Mutations in a minibinder against a Sphingomonas ATP-binding protein

Target sequence: MNKRESNSGPVNCRLKGRNAVLQAVGAARAFGEAQSLTHDNCARLCIVIEELVANLYEHGGLTDEDRVELSMARAPEGTRVTIVDPGHPFDPRSAIPRGERPEGGGGAGLDIVRSWARICDYSATPEGNRLELLLPDRCP

Starting binder sequence (77 residues): MSRRDEIRRMFRELAEYYLSRDEDSLNEGVPKFEEFLAKNSDDPRFKKFKKRFKKYEDPYEKLRQGIKFLGIELDED

The predicted pose of the binder on its target:
């Protein structure tokens, strides 16, 4: 019995309120430690998750009563991240909403997400939004 | 040792400080990164980033921005 259990199933976290960003980063760090990610890959994961969750509160219209679901799981090429939120639609693959110009700097955090991760799917319904992305492992 | 190897090593050190999340680690990491930036300020990309880096006040944000910068440099090379 010498196989590590570093890839033992996905982690799901429910985030709420003013501490949601801090909770998300803590969950990402714990996931990276449990999965034995390199410090490089773990830091990238934490930073990507921080940007995504902070963006929900800055632009998604979330209140302290809203819940955000964060899921993380290992995949062959890296870490798959899923975020479900009840906020306004905000597809990270879209540049500018039709009929309105975004405020300057509002999408700056998403540049790093697009640089480091691949957005696999985004869907929006009246009930909320679901974002799925893959953060590839970087070699040393 | 090559500059790319030095950047990779600095990235790893910053990641370690960042992931620790305690105040002592943050306060240790920032000066090390500042020395690294000064050492490499003959490179225009580092010189430009160093100028922006001075505008951040929070050690946590400084380390985050440093990791982002170095990660982009590593990915581009």
């Amino acid at each position: 019995m010498n196989k590590r259990e570093s890839n033992s199933g996905p982690v799901n976290c429910r985030l709420k309120g003013r501490n949601a960003v801090l909770q998300a980063v803590g969950a990402a760090r714990a996931f990276g430690e449990a999965q034995s990610l390199t410090h490089d890959n773990c830091a990238r994961l934490c930073i990507v998750i921080e940007e995504l969750v902070a963006n929900l509160y800055e632009h998604g219209g979330l209140t302290d009563e809203d819940r955000v679901e964060l899921s993380m799981a290992r995949a062959p090429e890296g870490t798959r991240v899923t975020i479900v939120d009840p906020g306004h639609p905000f597809d990270p693959r879209s540049a500018i909403p039709r009929g309105e110009r975004p405020e300057g700097g509002g999408g700056a955090g998403l540049d790093i997400v697009r640089s480091w991760a691949r957005i696999c799917d985004y869907s929006a319904t009246p009930e909320g939004n679901r974002l799925e992305l893959l953060l590839p492992d970087r070699c040393p | 040792m090559s500059r790319r190897d030095e950047i990779r090593r600095m990235f790893r050190e910053l990641a370690e400080y960042y992931l620790s999340r305690d105040e002592d680690s943050l306060n240790e990491g920032v000066p090390k990164f500042e020395e690294f930036l000064a050492k490499n300020s003959d490179d225009p990309r580092f010189k430009k980033f160093k100028k922006r880096f001075k505008k951040y006040e929070d050690p946590y944000e400084k380390l985050r921005q440093g990791i982002k910068f170095l990660g982009i440099e590593l990915d581009e090379d």

The site was a mostly helical surface of the target, where hydrophobic Ile47 and Ile112 lay among Arg29, His39, Asp40, Arg44, Glu50 and Glu51. Binder helix 1 ran from target Pro140 past His39 toward Arg29, and helix 4 covered the two isoleucines and the glutamates. All structures and binding effects described here were computed, not measured. Each trial mutated the best binder so far, called the template, and was compared with it.

Trial 1. R8K+Y60S+R64M replaced Arg8, which rested on target Pro140, and two helix 4 residues: Tyr60, hydrogen-bonded to target Glu50, and Arg64, salt-bridged to Glu50 and Glu51. The predicted effect was negative. Lys8 only grazed the proline, Ser60 made no stable contact, and Met64 retained only packing on Ile47. Binder Tyr18 also lost its packing. Leaving the glutamates without these partners probably contributed.

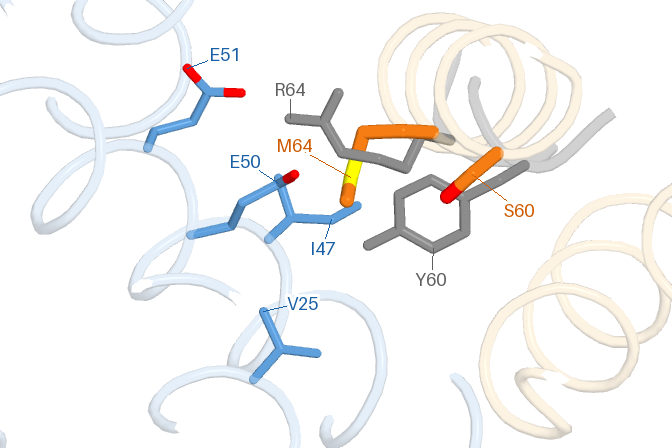
R64M and Y60S (old side chains gray, new ones orange) with target Val25, Ile47, Glu50 and Glu51 (blue). The close-ups each come from a single predicted structure, whose polar contacts are dashed; the description keeps to bonds found in a majority of the models.

Trial 2. R64V+I67Y changed two helix 4 residues that lay against target Ile47, with Arg64 also pairing with the glutamates. The predicted effect was strongly negative, and no reliable pose emerged. Valine cannot form salt bridges and tyrosine may have been too bulky, but their roles could not be separated.

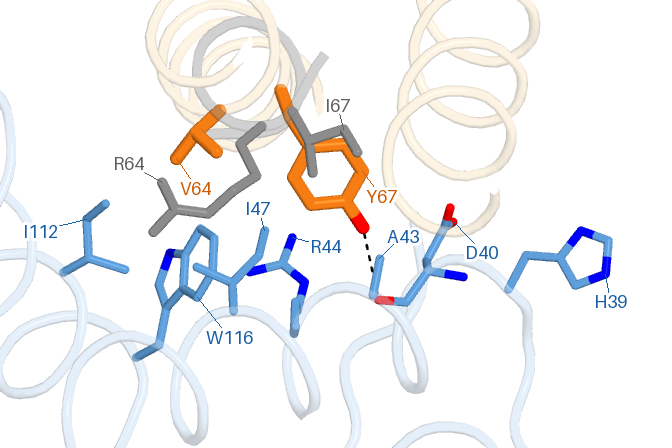
I67Y and R64V with target residues including Ala43, Arg44, Ile47 and Trp116.

Trial 3. E16K+N40M altered Glu16 in helix 1, hydrogen-bonded to target His39, and Asn40 in helix 2, which had no stable target contact. The pair had a positive predicted effect and was carried forward. Neither new side chain engaged the target steadily, but the binder moved: its Phe11 reached target Trp116, and its Arg12 formed a salt bridge with target Asp40. Any benefit seemed indirect.

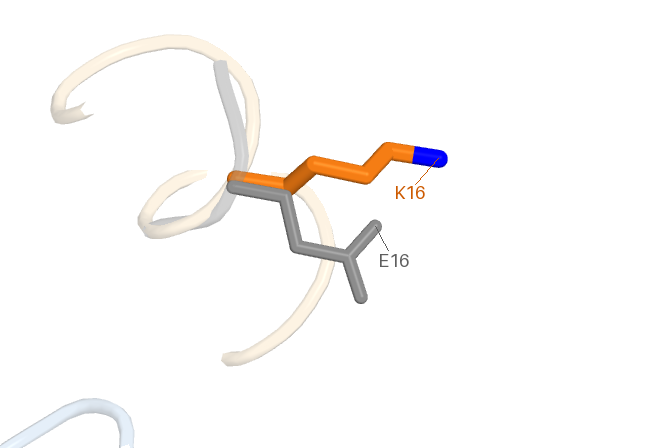
E16K, with the old binder superposed on the new pose and no target residue near enough to show.

Trial 4. R8A+K68L removed Arg8 from target Pro140 and Lys68, in helix 4, from target Asp111 and Ile112. The predicted effect was large and negative. Ala8 lost contact, Leu68 packed on Ile47 and Ile112, and binder Tyr18 left target Glu50 as the pose shifted. Hydrophobic packing may have been a poor substitute for the lysine's salt bridge to Asp111.

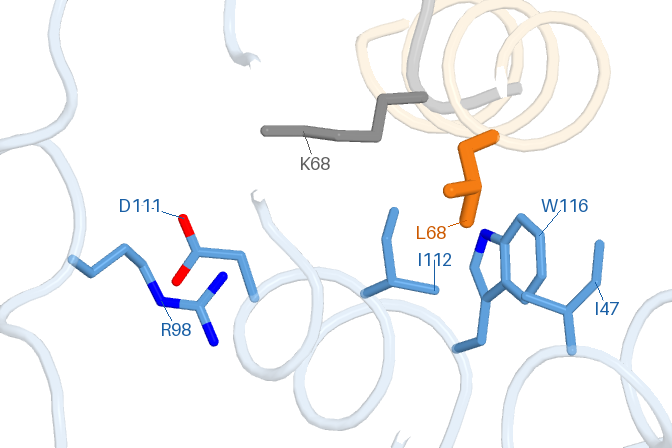
K68L with target Ile47, Arg98, Asp111, Ile112 and Trp116.

Trial 5. G66A added a methyl group at a helix 4 position with no lasting target contact. The predicted effect was neutral, and the template stayed. Ala66 likewise made no contact. The pose shifted, and contacts with target His39 and Asp40 passed from binder Arg12 to other helix 1 residues, apparently an even exchange.

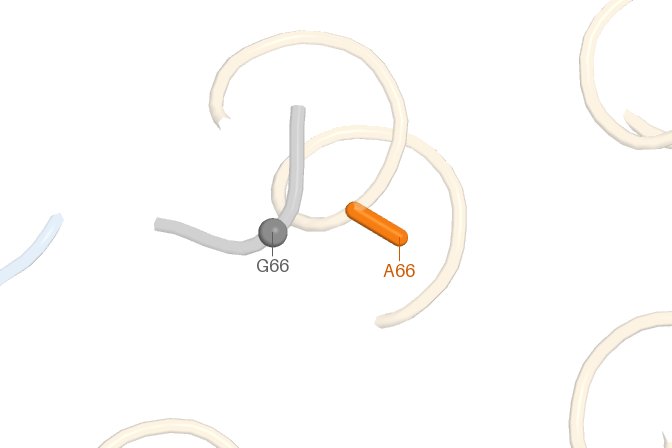
G66A, with no target residue near enough to show.

Trial 6. F11W+L19S+R64F replaced Phe11, packed on target Arg44 and Trp116; Leu19, packed on target Val25, Cys46, Ile47 and Glu50; and Arg64, then salt-bridged to target Glu51 and Asp111. A strongly negative effect was predicted, with no dependable pose. Enlarging one hydrophobic contact while removing another and a charge plausibly disrupted both helices' hold.

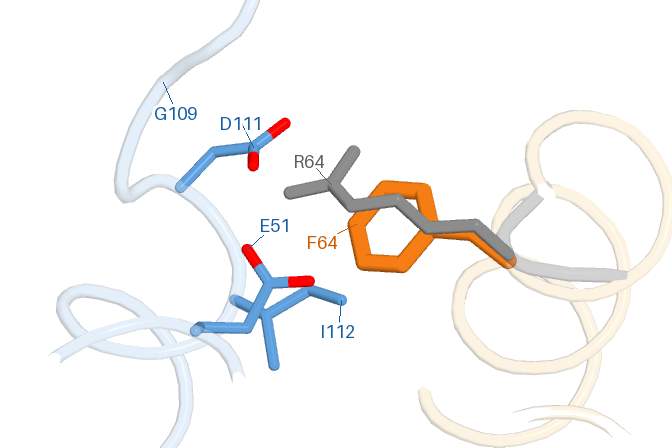
R64F, superposed on the template's pose, with target Glu51, Gly109, Asp111 and Ile112.

Trial 7. R4E+Y18L+R21Y changed Arg4, hydrogen-bonded to the backbone of target Pro140; Tyr18, which covered target Ile47 and hydrogen-bonded to Glu50 and Glu51; and loop residue Arg21, salt-bridged to target Glu50. Together they had a large negative predicted effect. Tyr21 hydrogen-bonded to Glu50, but Glu4 and Leu18 made no stable contacts. Leucine, shorter than tyrosine and lacking its hydroxyl, was one likely cause.

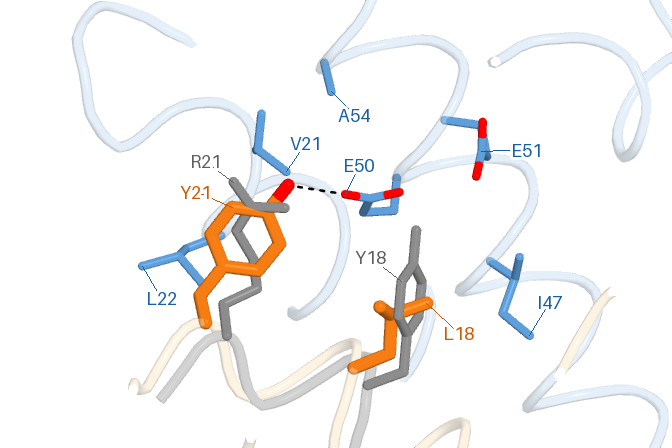
R21Y and Y18L with target residues including Val21, Leu22, Ile47, Glu50 and Glu51.

Trial 8. K68Y+I72W put aromatic rings in place of Lys68, paired with target Asp111, and Ile72, packed on target Ile112, Ser115 and Trp116. The predicted effect was negative. In a shifted pose, both rings touched target Pro102, and Trp72 also met Arg101. Losing the salt bridge and bringing binder Arg45 near the like-charged Arg101 may have outweighed the new packing.

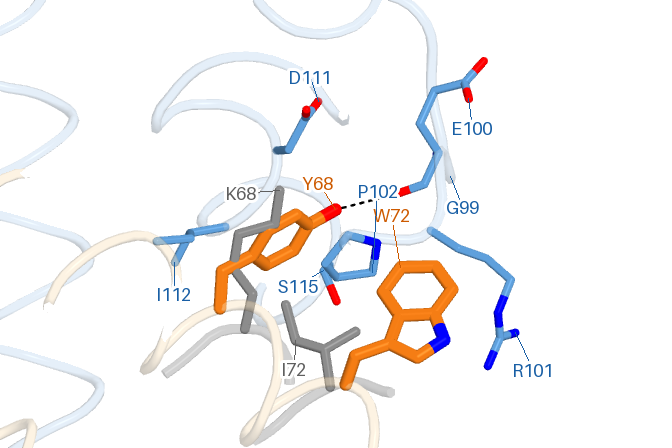
K68Y and I72W with target residues including Arg101, Pro102, Asp111 and Ile112.

Trial 9. R64L+I72L substituted leucine for Arg64, which bridged target Glu51 and Asp111, and for Ile72, which lay on target Ile112, Ser115 and Trp116. This gave a negative predicted effect. Leu64 packed on Ala108 and Ile112 without pairing with either acid, and Leu72 merely brushed Ser115. Both charge and side-chain shape could have mattered.

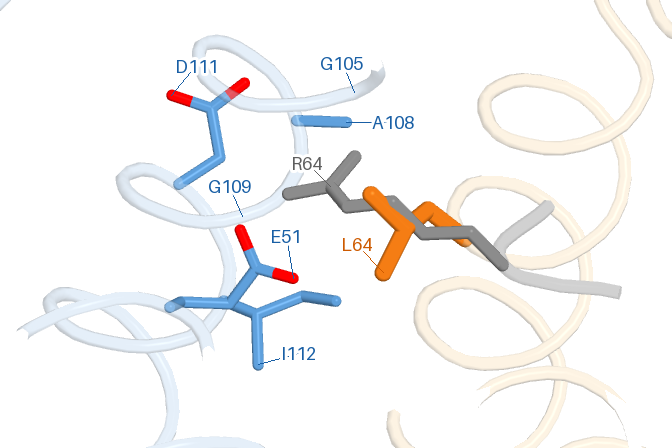
R64L with target residues including Glu51, Ala108, Asp111 and Ile112.

Trial 10. F11R+I67V replaced Phe11, against target Arg44 and Trp116, and Ile67, against target Ile47 and Trp116. The effect was predicted to be strongly negative. The binder shifted, and Val67 retained only Ile47. Arg11 formed a salt bridge with target Asp40 but approached Arg138, so repulsion and lost hydrophobic packing probably exceeded the gain.

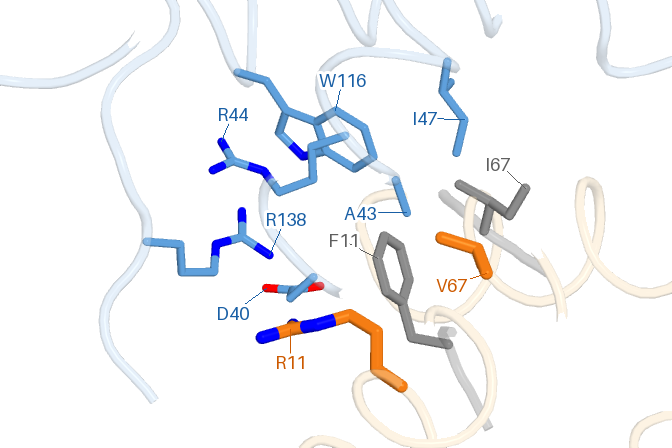
F11R and I67V with target residues including Asp40, Arg44, Ile47, Trp116 and Arg138.

Trial 11. K68Y alone replaced the lysine that paired with target Asp111 and touched Ile112. Its predicted effect was strongly negative. Tyr68 packed on Ala108, Asp111 and Ile112 but formed no salt bridge, and binder Leu19 and Arg21 lost contacts. This isolated mutation suggested that position 68 needed a flexible, positive side chain. The contacts did not explain why trial 8 suffered less.

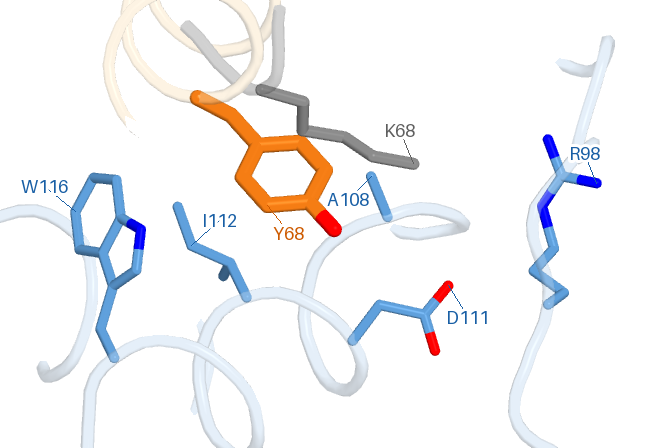
K68Y with target Arg98, Ala108, Asp111, Ile112 and Trp116.

Trial 12. R8Q changed the helix 1 arginine resting on target Pro140. The predicted effect was positive, and the mutation entered the template. Gln8 kept the proline contact and hydrogen-bonded to target Asp40. Helix 1 resettled much as in the neutral trial 5, which pointed to the new hydrogen bond as the likelier benefit. Neither lysine nor alanine had made it.

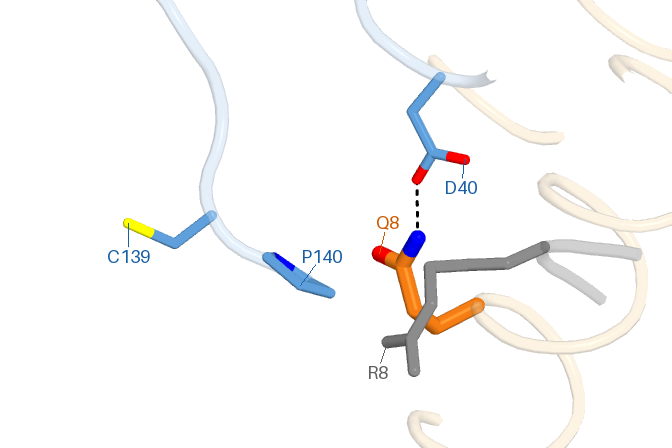
R8Q with target Asp40, Cys139 and Pro140.

Trial 13. E76N removed a charge near the binder's C-terminus, where Glu76 had no stable target contact. The predicted effect was negligible, and the mutation was not kept. Asn76 also stayed clear of the target, which probably explained the tolerance.

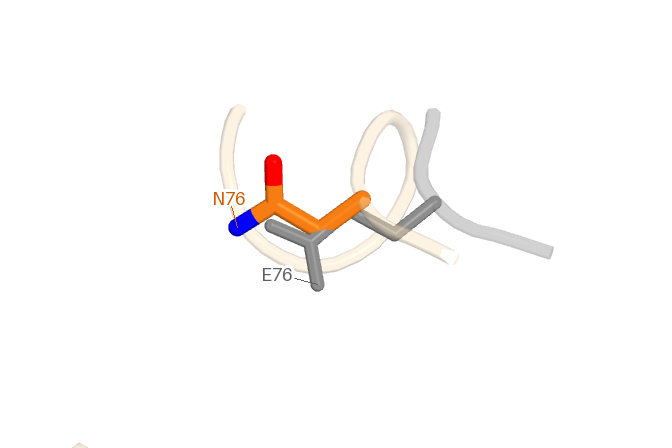
E76N, with no target residue near enough to show.

Trial 14. F11Q+K16L altered Phe11, now against target Asp40 and Arg44, and Lys16, now against target His39. A large negative effect was predicted. Leu16 still touched His39, while Gln11 traded the ring's packing for a hydrogen bond to target Arg138. Binder Gln8 and Ala15 lost their contacts, suggesting that phenylalanine had helped seat helix 1.

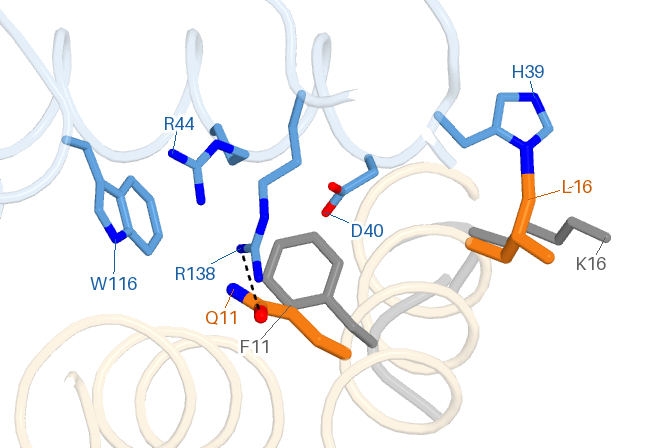
F11Q and K16L with target His39, Asp40, Arg44, Trp116 and Arg138.

Trial 15. D5E+R12S+R21N changed Asp5, which had no stable target contact; Arg12, by then only skimming target Asp40 and Pro140; and Arg21, which lay against target Arg29. The predicted effect was positive, and all three were retained. Glu5 stayed free, Ser12 hydrogen-bonded to Asp40, and Asn21 kept the Arg29 contact without a like charge. Either of the last two changes could have helped.

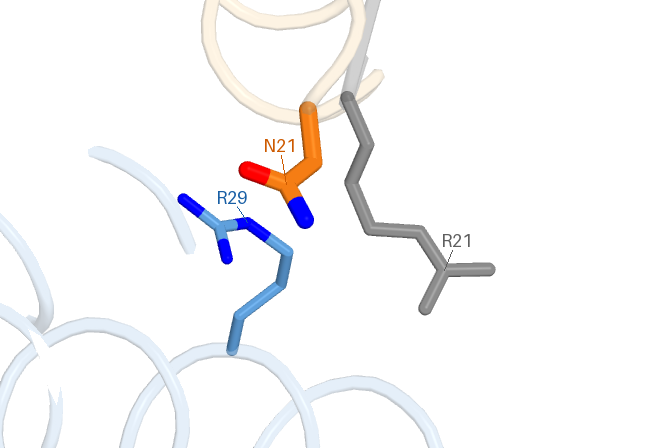
R21N with target Arg29.

Trial 16. S12L+I67F enlarged Ser12, hydrogen-bonded to target Asp40, and Ile67, packed on target Ile47. The predicted effect was strongly negative. Phe67 spread over Ala43, Arg44, Ile47 and Trp116, but Leu12 could only rest against Asp40, and binder Gln8 lost its hold. The wider packing apparently did not repay the lost hydrogen bonds to Asp40.

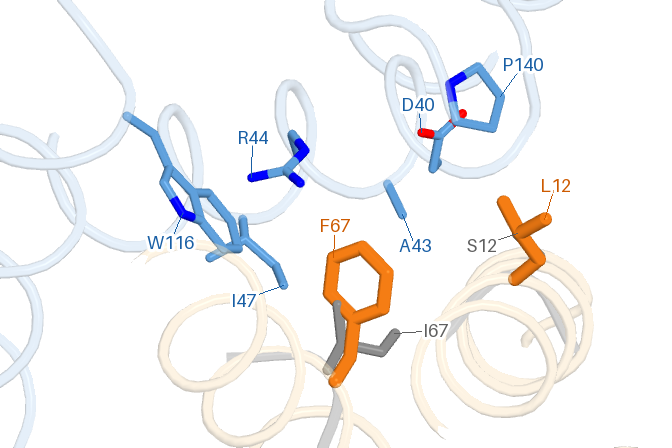
I67F and S12L with target residues including Asp40, Arg44, Ile47 and Trp116.

Trial 17. S12W+I67T+G71A replaced the same serine and isoleucine, partners of target Asp40 and Ile47, along with Gly71, which faintly touched target Arg44 and Trp116. For this set the predicted effect was large and negative. Trp12 lay on His39 and Asp40, Thr67 on Ile47, and Ala71 on Trp116. The pose shifted and binder Gln8 and Phe11 both lost Asp40, perhaps displaced by the bulky tryptophan.

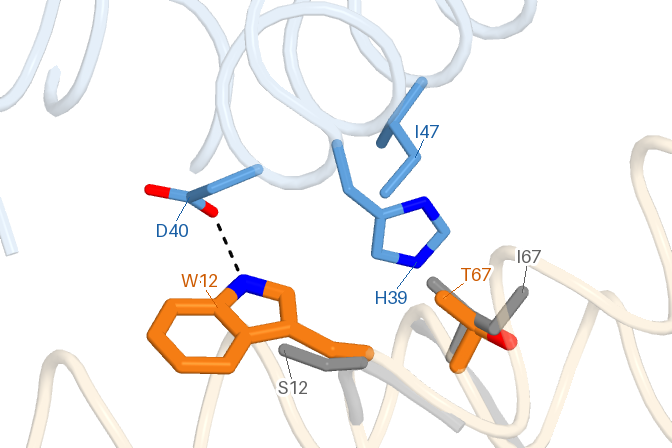
S12W and I67T, with the old binder superposed on the new pose, beside target His39, Asp40 and Ile47.

Trial 18. R64K exchanged the arginine that packed on target Ile47 and paired with Glu50 and Glu51. The predicted effect was neutral, so the template stood. Lys64 reproduced these contacts, suggesting that a long, positive side chain mattered more than arginine itself.

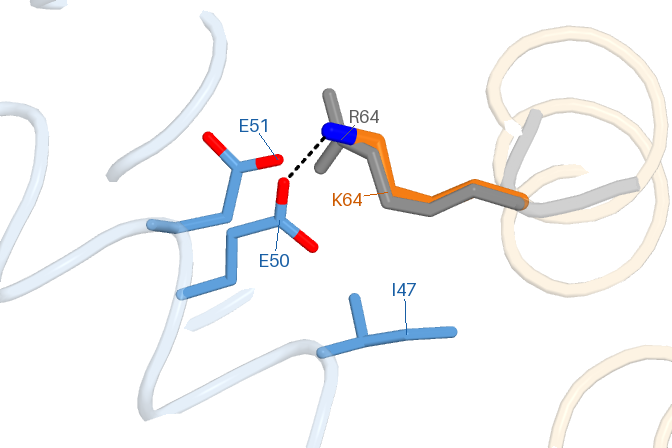
R64K with target Ile47, Glu50 and Glu51.

The best design was the template from trial 15, carrying D5E+R8Q+R12S+E16K+R21N+N40M. Its modelled interface was confident, and it was predicted to bind far better than the starting design.

Final binder sequence: MSRREEIQRMFSELAKYYLSNDEDSLNEGVPKFEEFLAKMSDDPRFKKFKKRFKKYEDPYEKLRQGIKFLGIELDED

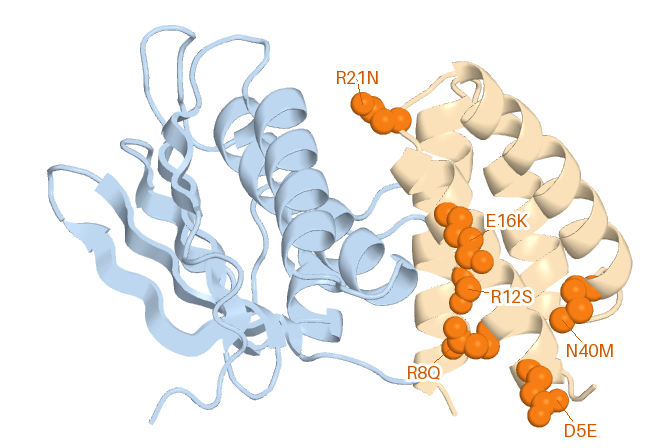
The final complex, with the target pale blue, the binder pale orange and side chains differing from the start as orange spheres.

Against this target, the predictions favored long, positive side chains facing the acidic patch of Glu50, Glu51 and Asp111: arginine or lysine at binder position 64 and lysine at 68, with Tyr60 hydrogen-bonding to Glu50. They also favored neutral hydrogen-bond donors for target Asp40, supplied by Gln8 and Ser12, and were consistent with an uncharged residue at position 21 beside target Arg29.

Hydrophobic packing came from binder Phe11 on target Asp40 and Arg44, Tyr18 and Leu19 along the helix from His39 to Ile47, Ile67 on Ile47, and Ile72 on Ile112. Every variant altering these residues fared worse, although each carried several mutations. Binder positions 66 and 76, outside the interface, tolerated the changes tried. The predictions disfavored uncharged replacements at 64 and 68, polar residues at 11 and bulky hydrophobic residues at 12, even when these made new contacts.